# Shaping a nanobody against a Paenibacillus thioesterase

The target is a thioesterase II family protein from Paenibacillus.

Target sequence: MINTKLFCIPYAGASATIFNKWKRMNKDIGIVPIELKGRGSRMREPLYKTLKEAVDDVYLRIIDQIDAHSEYSLFGHSMGGLIVFELVHRIINEKIKMPQKIFISGCTCPRERENKQVHLLPKELFFNKIFELGGTDALVFENDELTDLFGPILRADYKITEEYVANNHRKIKSDLFILYGDSDMGSKGEKLINWKNETSGHCDFQKFEGGHFFIIDQEAEVLNYINSILVASNSIK

Starting nanobody, numbered sequentially along the chain: QVQLQESGGGLVQAGGSLRLSCAASGSDLENAIVGWYRQAPGKQREFVAISMGDYAKYAGSVKGRFTISRDNAKNTVYLQMNSLEPEDTAVYYCNVFEKNRLYWGQGTQVTVSA

A model of the two together, with the target as the first chain:
């Protein structure tokens, strides 16, 4: 049986290790976490200066794993969702085999993004803003050794996402699957609904209980949803 | 849920060595940010070592004597403690930072006798 691959791109500040449980929980889908520069196994590589650099790097990490005989799909949460969106357009421009399914999670539609400069705040104010998003224990920010190691990664990732300006792209032809938390302010109204304008294919919206980090708090539900889309497609065909 | 279990503590004479283990369930420690901390009686918990991937940093008081290492097959992180001194007597804790949360073990006692 040919297993489809799902390339998974993490959110700002995170290592690909956030998807390790997905690999253990799922035997029907080849979960492929993508590690980003400056963290985890790539700690010694310089952090990205632009979102384009991140997209280019992820492209290079994925391209050799795409083959003509199997299907692949993309998943990204928050910053990772933005990377997936731009990666798909890179794949279109390079005329590479398109992903079967595109999952974008906890990510404001690119054309509806606000101009924020949280990445410029002094350390204490910066972490206070991150804490307000939820999903991060306040005690994390009181641990100096952790914040000295983790903080620069998080700030660089916020910088590239906050400085990103949406490009004028043609519509994607693939189906989009938009995952969102019902309490996530970045996924309400036009910030959410206008994702349908980015594809000529189907654009399905799937709600989860929780805020911006529902991917953590509702992990099993998120993975069950993804399985229902990818496994059902393979079974029917 | 992430759960951490320290082991390998005990009583040792000054100059001796111990190797502490931190085993995890519910988390993959490979490439995770893992730390070691200690708390002596009547004192606040203090930093000992932190690691991410191949990177490690040590508190000045233990640098050169303590070494953090990993066995990814066993999903375990170690703290090798050499040239132990009575001042190293403490409860040693490991932690891991994963999915925006910091998880702590319950600690293991290390006692260094003169």
């Amino acid at each position: 049986m040919i297993n489809t691959k799902l390339f998974c791109i993490p959110y700002a500040g995170a290592s690909a290790t956030i998807f390790n449980k997905w690999k253990r929980m799922n035997k029907d889908i080849g979960i492929v976490p993508i590690e980003l520069k400056g963290r985890g196994s790539r700690m010694r590589e310089p952090l990205y200066k632009t979102l384009k650099e991140a997209v280019d790097d992820v492209y290079l990490r994925i391209i050799d794993q795409i083959d003509a005989h199997s299907e692949y799909s993309l998943f990204g949460h928050s910053m990772g969702g933005l990377i997936v969106f731009e990666l798909v357009h890179r794949i279109i421009n390079e005329k590479i085999k398109m992903p079967q399914k595109i999952f974008i999670s906890g990510c404001t539609c690119p054309r509806e993004r606000e101009n924020k400069q949280v990445h410029l705040l002094p350390k204490e104010l910066f972490f206070n803003k991150i804490f307000e998003l939820g999903g991060t224990d306040a005690l994390v920010f009181e641990n100096d050794e952790l914040t000295d190691l983790f903080g620069p990664i998080l700030r660089a990732d916020y910088k590239i996402t906050e400085e990103y300006v949406a490009n004028n792209h043609r519509k994607i032809k693939s189906d989009l699957f938009i995952l969102y938390g019902d309490s996530d302010m970045g996924s309400k109204g036009e910030k959410l609904i206008n994702w349908k304008n980015e594809t000529s294919g189907h654009c399905d919206f799937q709600k989860f209980e929780g805020g911006h980090f529902f991917i953590i708090d509702q992990e099993a539900e998120v993975l069950n949803y993804i399985n229902s889309i990818l496994v059902a497609s393979n079974s029917i065909k | 849920q992430v759960q951490l279990q320290e082991s390998g503590g005990g009583l040792v004479q000054a100059g001796g060595s111990l190797r502490l283990s931190c085993a995890a369930s519910g988390s993959d420690l490979e490439n995770a940010i893992v730390g070691w901390y200690r708390q002596a009686p009547g004192k606040q918990r203090e930093f000992v070592a932190i690691s991410m991937g191949d990177y490690a940093k040590y508190a000045g008081s233990v640098k050169g004597r303590f070494t953090i290492s990993r066995d990814n097959a066993k999903n375990t992180v170690y703290l090798q403690m050499n040239s132990l001194e009575p001042e190293d007597t403490a409860v040693y804790y490991c932690n891991v930072f994963e999915k925006n949360r910091l998880y702590w073990g319950q600690g293991t006692q290390v006692t260094v006798s003169a």

Every structure and outcome described here is a computational prediction, not a measurement.

## Trial 1: I33V + L102K

In the starting binder, I33 of CDR1 rests against target L146 and L149, and L102 of CDR3 also meets L146. Swapping in I33V + L102K is predicted to leave a far weaker binder, so the starting design remains the parent.

The variant cannot be placed reliably on the target. Shortening one hydrophobic side chain and charging another may deprive target L146 of nonpolar partners, though the two effects cannot be separated.

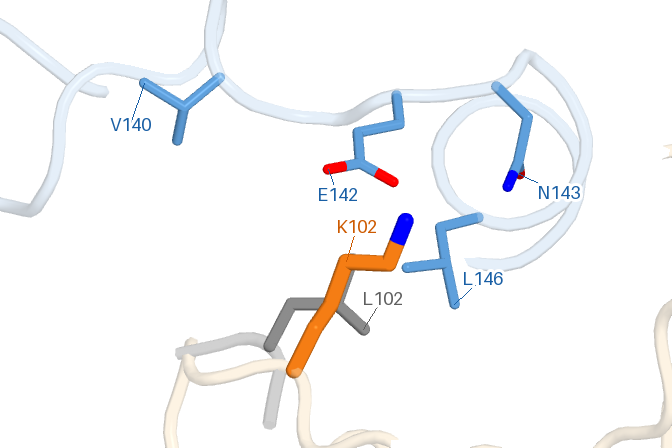
L102K, with the old side chain in gray, the new one in orange, and target V140, E142, N143 and L146 in blue. Only one of the repeated predictions is pictured each time, with dashes for its possible hydrogen bonds; the text follows the consensus of the predictions, so the two can differ.

## Trial 2: S27E + I33N

Both changes lie in CDR1, where S27 has no lasting partner and I33 touches target L146 and L149. The predicted effect on binding is neutral, and neither change is kept.

E27 stays clear of the target, while binder N33 and M52 both reach target F150. Binder E30 gains a backbone hydrogen bond to target N20, but binder N31 leaves target G40 and S41. Gains and losses may roughly cancel.

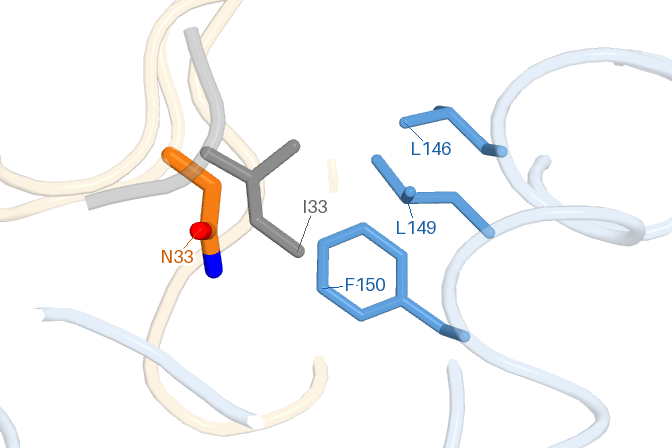
I33N beside target L146, L149 and F150.

## Trial 3: M52Y

M52 of CDR2 lies against target loop residues R39, G40 and M43 and the helix residue L149. The M52Y variant is expected to engage the target about as strongly as the parent does, and methionine stays.

Tyrosine keeps those partners, reaches target I153 and hydrogen-bonds to the backbone of G40. Elsewhere, binder N100 loses its hydrogen bond to target Y11. The site appears to have room for a ring, with no net benefit here.

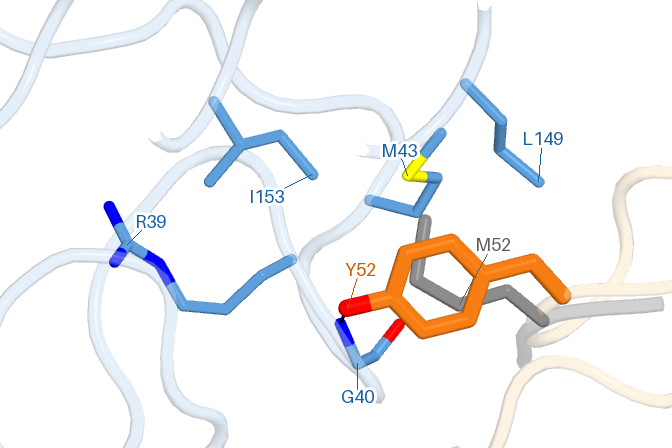
M52Y among target R39, G40, M43, L149 and I153.

## Trial 4: S27E + Y58F

Neither S27 of CDR1 nor Y58 of CDR2 touches the target consistently. Introducing S27E + Y58F is predicted to give a stronger binder, which becomes the parent.

F58 also lacks a stable partner, and E27 sits near target E219, a pairing of like charges that would ordinarily repel. The contacts do not explain the gain.

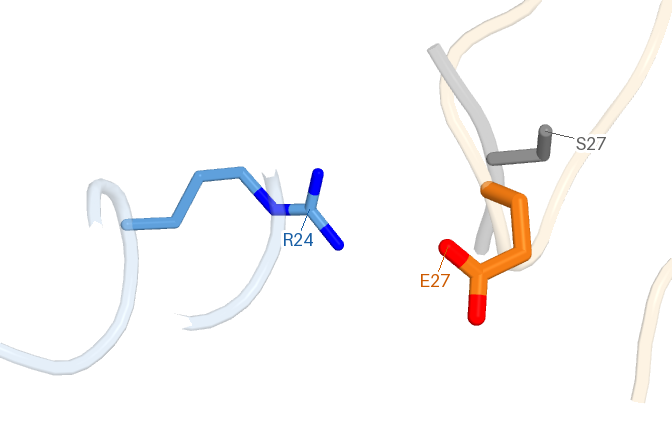
S27E shown with target R24.

## Trial 5: I33N

Binder I33, the neighbor of target L146 and L149, now changes alone. The computed effect on binding is favorable, and N33 is carried forward.

Binder N33 and M52 again meet target F150, and the backbones of binder D28 and E30 hydrogen-bond to target N20. Binder N31 releases target G40 and S41, and binder I50 releases target E145. Asparagine may let CDR1 settle into a better position. This design differs from the trial 2 variant only by Y58F, which suggests that F58 helps indirectly.

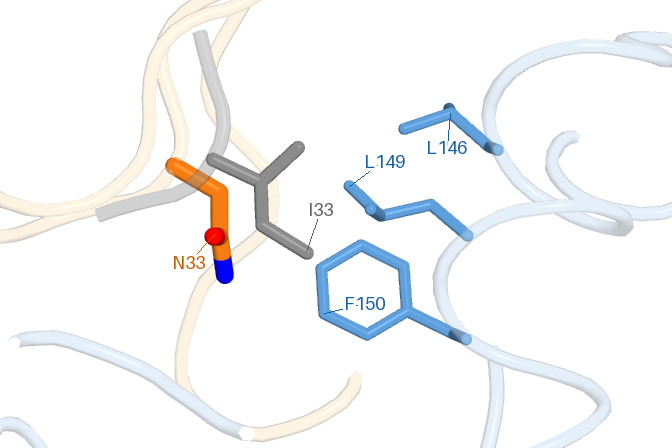
I33N with target L146, L149 and F150.

## Trial 6: E30L + D54Y

E30 of CDR1 hydrogen-bonds through its backbone to target N20, while D54 of CDR2 only grazes target S41 and R44. The E30L + D54Y variant is expected to engage the target far less strongly than the parent does, and it is set aside.

No dependable bound arrangement emerges. Both changes replace an acid with a largely nonpolar group near target arginines, R24 and R44, so lost charge attraction or crowding could be responsible at either site.

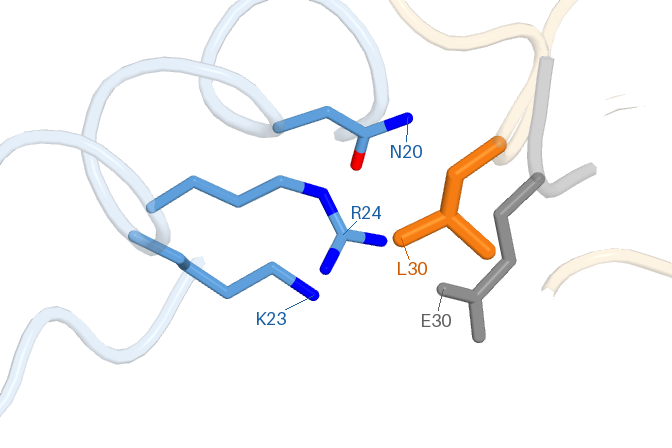
E30L, with the variant laid onto the parent's pose, beside target N20, K23 and R24.

## Trial 7: N100M

N100 of CDR3 nestles against target Y11 and G135, hydrogen-bonds to Y11 and the backbone of G134, and pairs its own backbone with that of target D137. Swapping in N100M is predicted to weaken binding greatly, so asparagine stays.

Methionine touches target G135 and T136, keeps the D137 pairing and adds a backbone hydrogen bond to T136, but the bonds to Y11 and G134 disappear. A new salt bridge from binder R101 to target D217 does not compensate. This niche probably needs the hydrogen bonding of an amide, which a thioether cannot match.

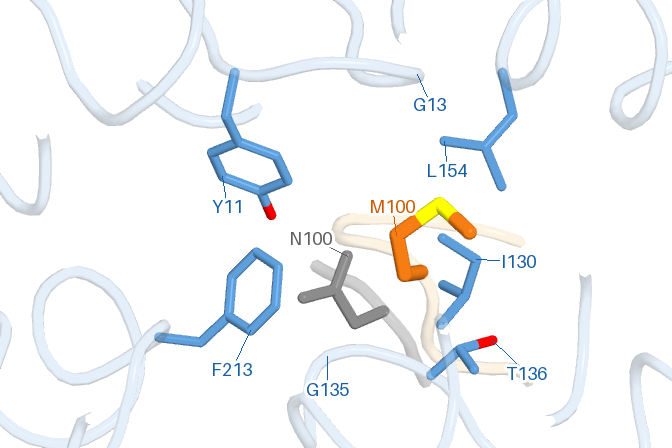
N100M among target Y11, G13, I130, G135, T136, L154 and F213.

## Trial 8: M52N

In the parent, binder M52 spans target R39, G40, M43, L149 and F150. The predicted effect of M52N on binding is strongly unfavorable, and the change is dropped.

Asparagine merely brushes target G40, M43 and L149. CDR1 also rearranges, regaining target G40 and S41 but losing its backbone bonds to N20. Since tyrosine is tolerated here, the likely fault is a side chain too short and polar to bridge the target's loop and helix.

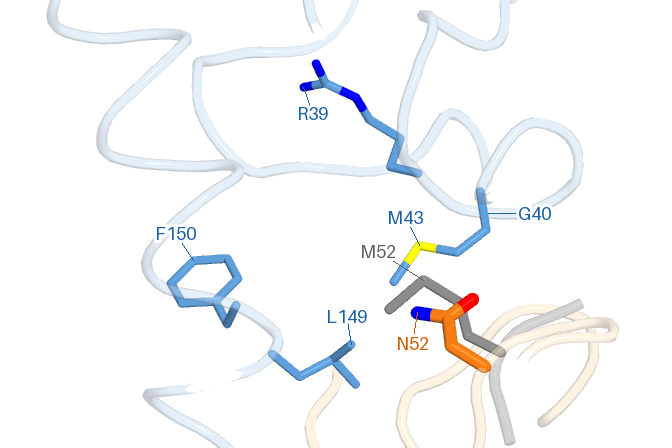
M52N with target R39, G40, M43, L149 and F150.

## Trial 9: E98Q

E98 of CDR3 leans on target T17 and hydrogen-bonds to it. The E98Q variant is expected to engage the target more strongly than the parent does, and it takes the parent's place.

Glutamine preserves those interactions and adds a hydrogen bond to the T17 backbone. Binder A32 also closes onto T17, and binder E27 no longer sits near target E219. An amide can donate a hydrogen bond to a backbone carbonyl, as a carboxylate cannot, and this plausibly underlies the gain.

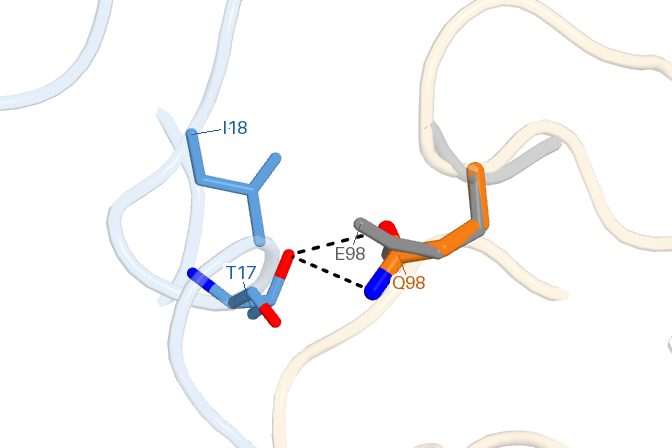
E98Q beside target T17 and I18.

## Trial 10: G53M + L102I

G53 of CDR2 skims target G40 and S41. L102 of CDR3 lies against target D137, L139 and L146, with a backbone hydrogen bond to D137. Introducing G53M + L102I is predicted to leave a much weaker binder, and the parent stands.

The variant's position on the target is too uncertain to read contacts from. Methionine may not fit where glycine sits, or isoleucine's branch near the backbone may disturb CDR3.

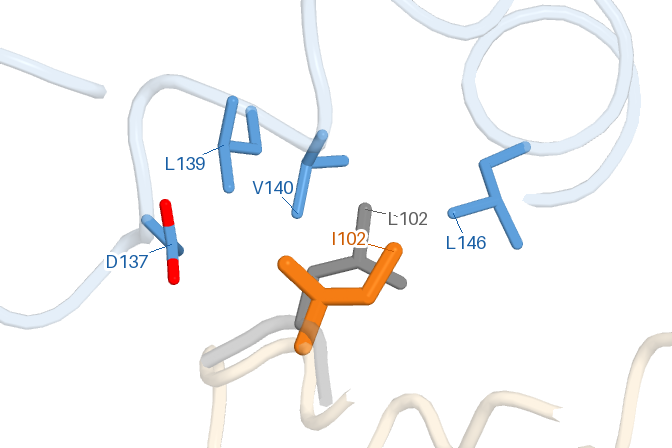
L102I with target D137, L139, V140 and L146.

## Trial 11: D28Y + M52Y

D28 of CDR1 touches target N20 and R24, forming a backbone hydrogen bond with the first and a salt bridge with the second. Binder M52 now contacts target R39, G40 and F150. The computed effect of the pair on binding is favorable, and both tyrosines are carried forward.

Y28 gives up the salt bridge but keeps the backbone bond and lies along target N20, K21 and R24. Y52 adds target S15, M43 and L149 to methionine's partners, and binder K57 gains a salt bridge to target E145. Broader packing by the rings is a likely reason. M52Y alone is neutral in trial 3, but on a different parent, so the credit remains with the pair.

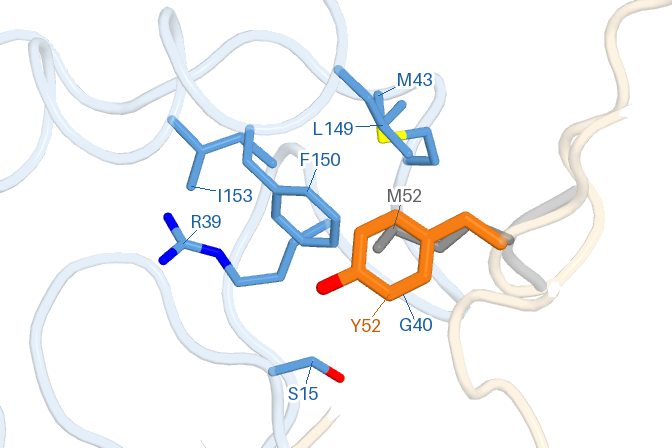
M52Y among target S15, R39, G40, M43, L149, F150 and I153.

## Trial 12: N33D

Binder N33 sits against target F150. The N33D variant is expected to engage the target far less strongly than the parent does, so asparagine is retained.

The modelled complex is unreliable. Because aspartate has almost the same shape as asparagine, the likely cost is burying a negative charge beside target L146, L149 and F150, a surface that accepts both isoleucine and a neutral amide.

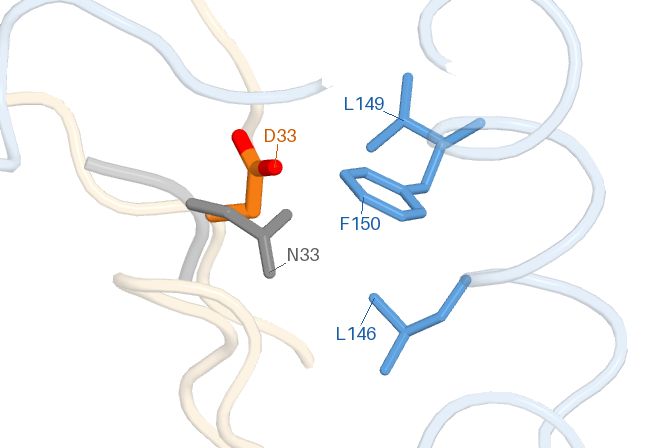
N33D beside target L146, L149 and F150.

## Trial 13: K57G

K57 of CDR2 forms a salt bridge with target E145. Swapping in K57G is predicted to weaken binding, and lysine stays.

Glycine makes no lasting contact with the target. Loss of the charge pair is the simplest explanation, although a more flexible backbone could contribute.

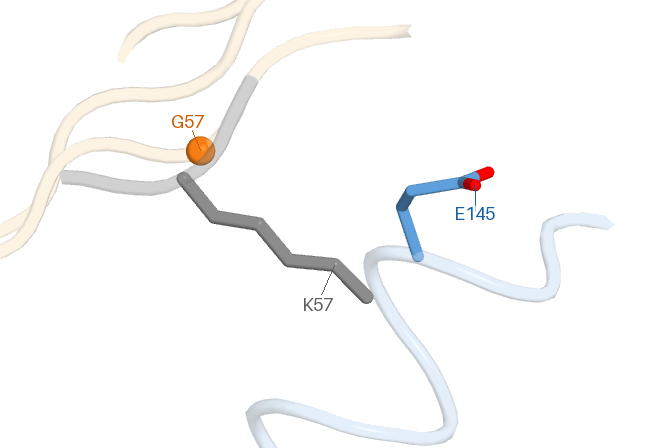
K57G shown with target E145.

## Trial 14: F97I

F97 of CDR3 fits against target T136, V140 and F150. The predicted effect of F97I on binding is unfavorable, and the parent is kept.

Isoleucine retains target V140 and F150 but trades T136 for L146, while binder L102 loses its packing against target D137. Hydrophobicity alone seems insufficient, and the larger, flat ring probably fills this space better.

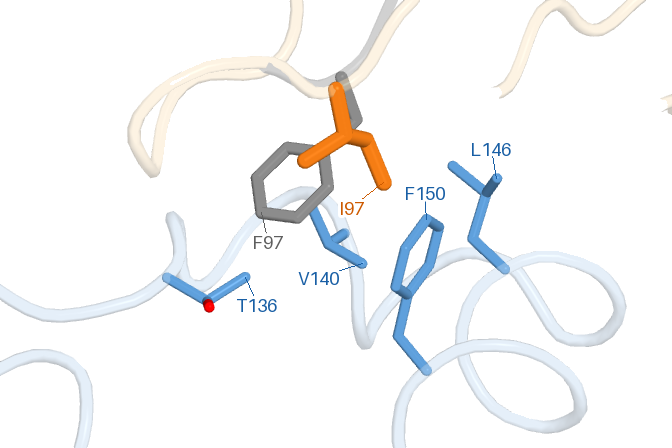
F97I among target T136, V140, L146 and F150.

## The resulting design

The best design is that of trial 11, which carries S27E + D28Y + I33N + M52Y + Y58F + E98Q. It is predicted to bind far better than the starting nanobody, and its interface is modelled with confidence.

Final sequence: QVQLQESGGGLVQAGGSLRLSCAASGEYLENANVGWYRQAPGKQREFVAISYGDYAKFAGSVKGRFTISRDNAKNTVYLQMNSLEPEDTAVYYCNVFQKNRLYWGQGTQVTVSA

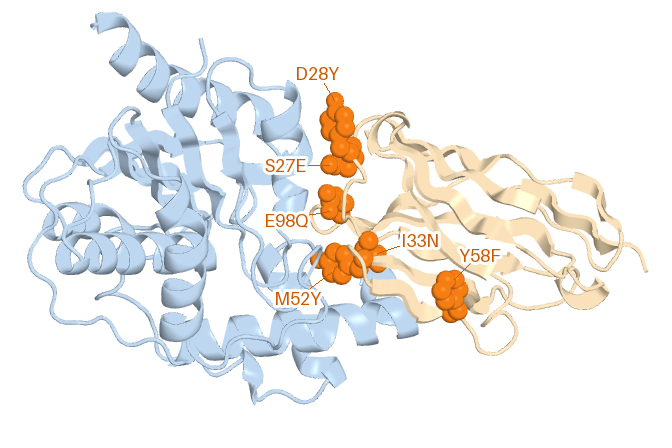
The whole final complex, with the target in pale blue, the binder in pale orange and the side chains that differ from the start as orange spheres.

## What this target wants from a binder

The predictions favor large, uncharged side chains over the target's hydrophobic surface at V140, L146, L149 and F150. Binder position 97 prefers phenylalanine to isoleucine, and position 52 needs the reach of methionine or tyrosine to join that surface to the target loop around G40. At binder position 33, neutral asparagine fares best.

Around this core, the predictions favor specific polar partners: binder Q98 for target T17, binder N100 for target Y11 and the nearby loop backbone, and binder K57 for target E145. Binder Y28, lying along the target helix from N20 to R24, is favored together with Y52, and F58 appears to help without steady contact.

The binder changes to avoid are an acid at 33, a short polar residue at 52, and loss of the amide at 100 or the lysine at 57. E30, G53, D54 and L102 are also prudent to keep, although the large predicted losses there all come from paired changes and cannot be assigned to any one position.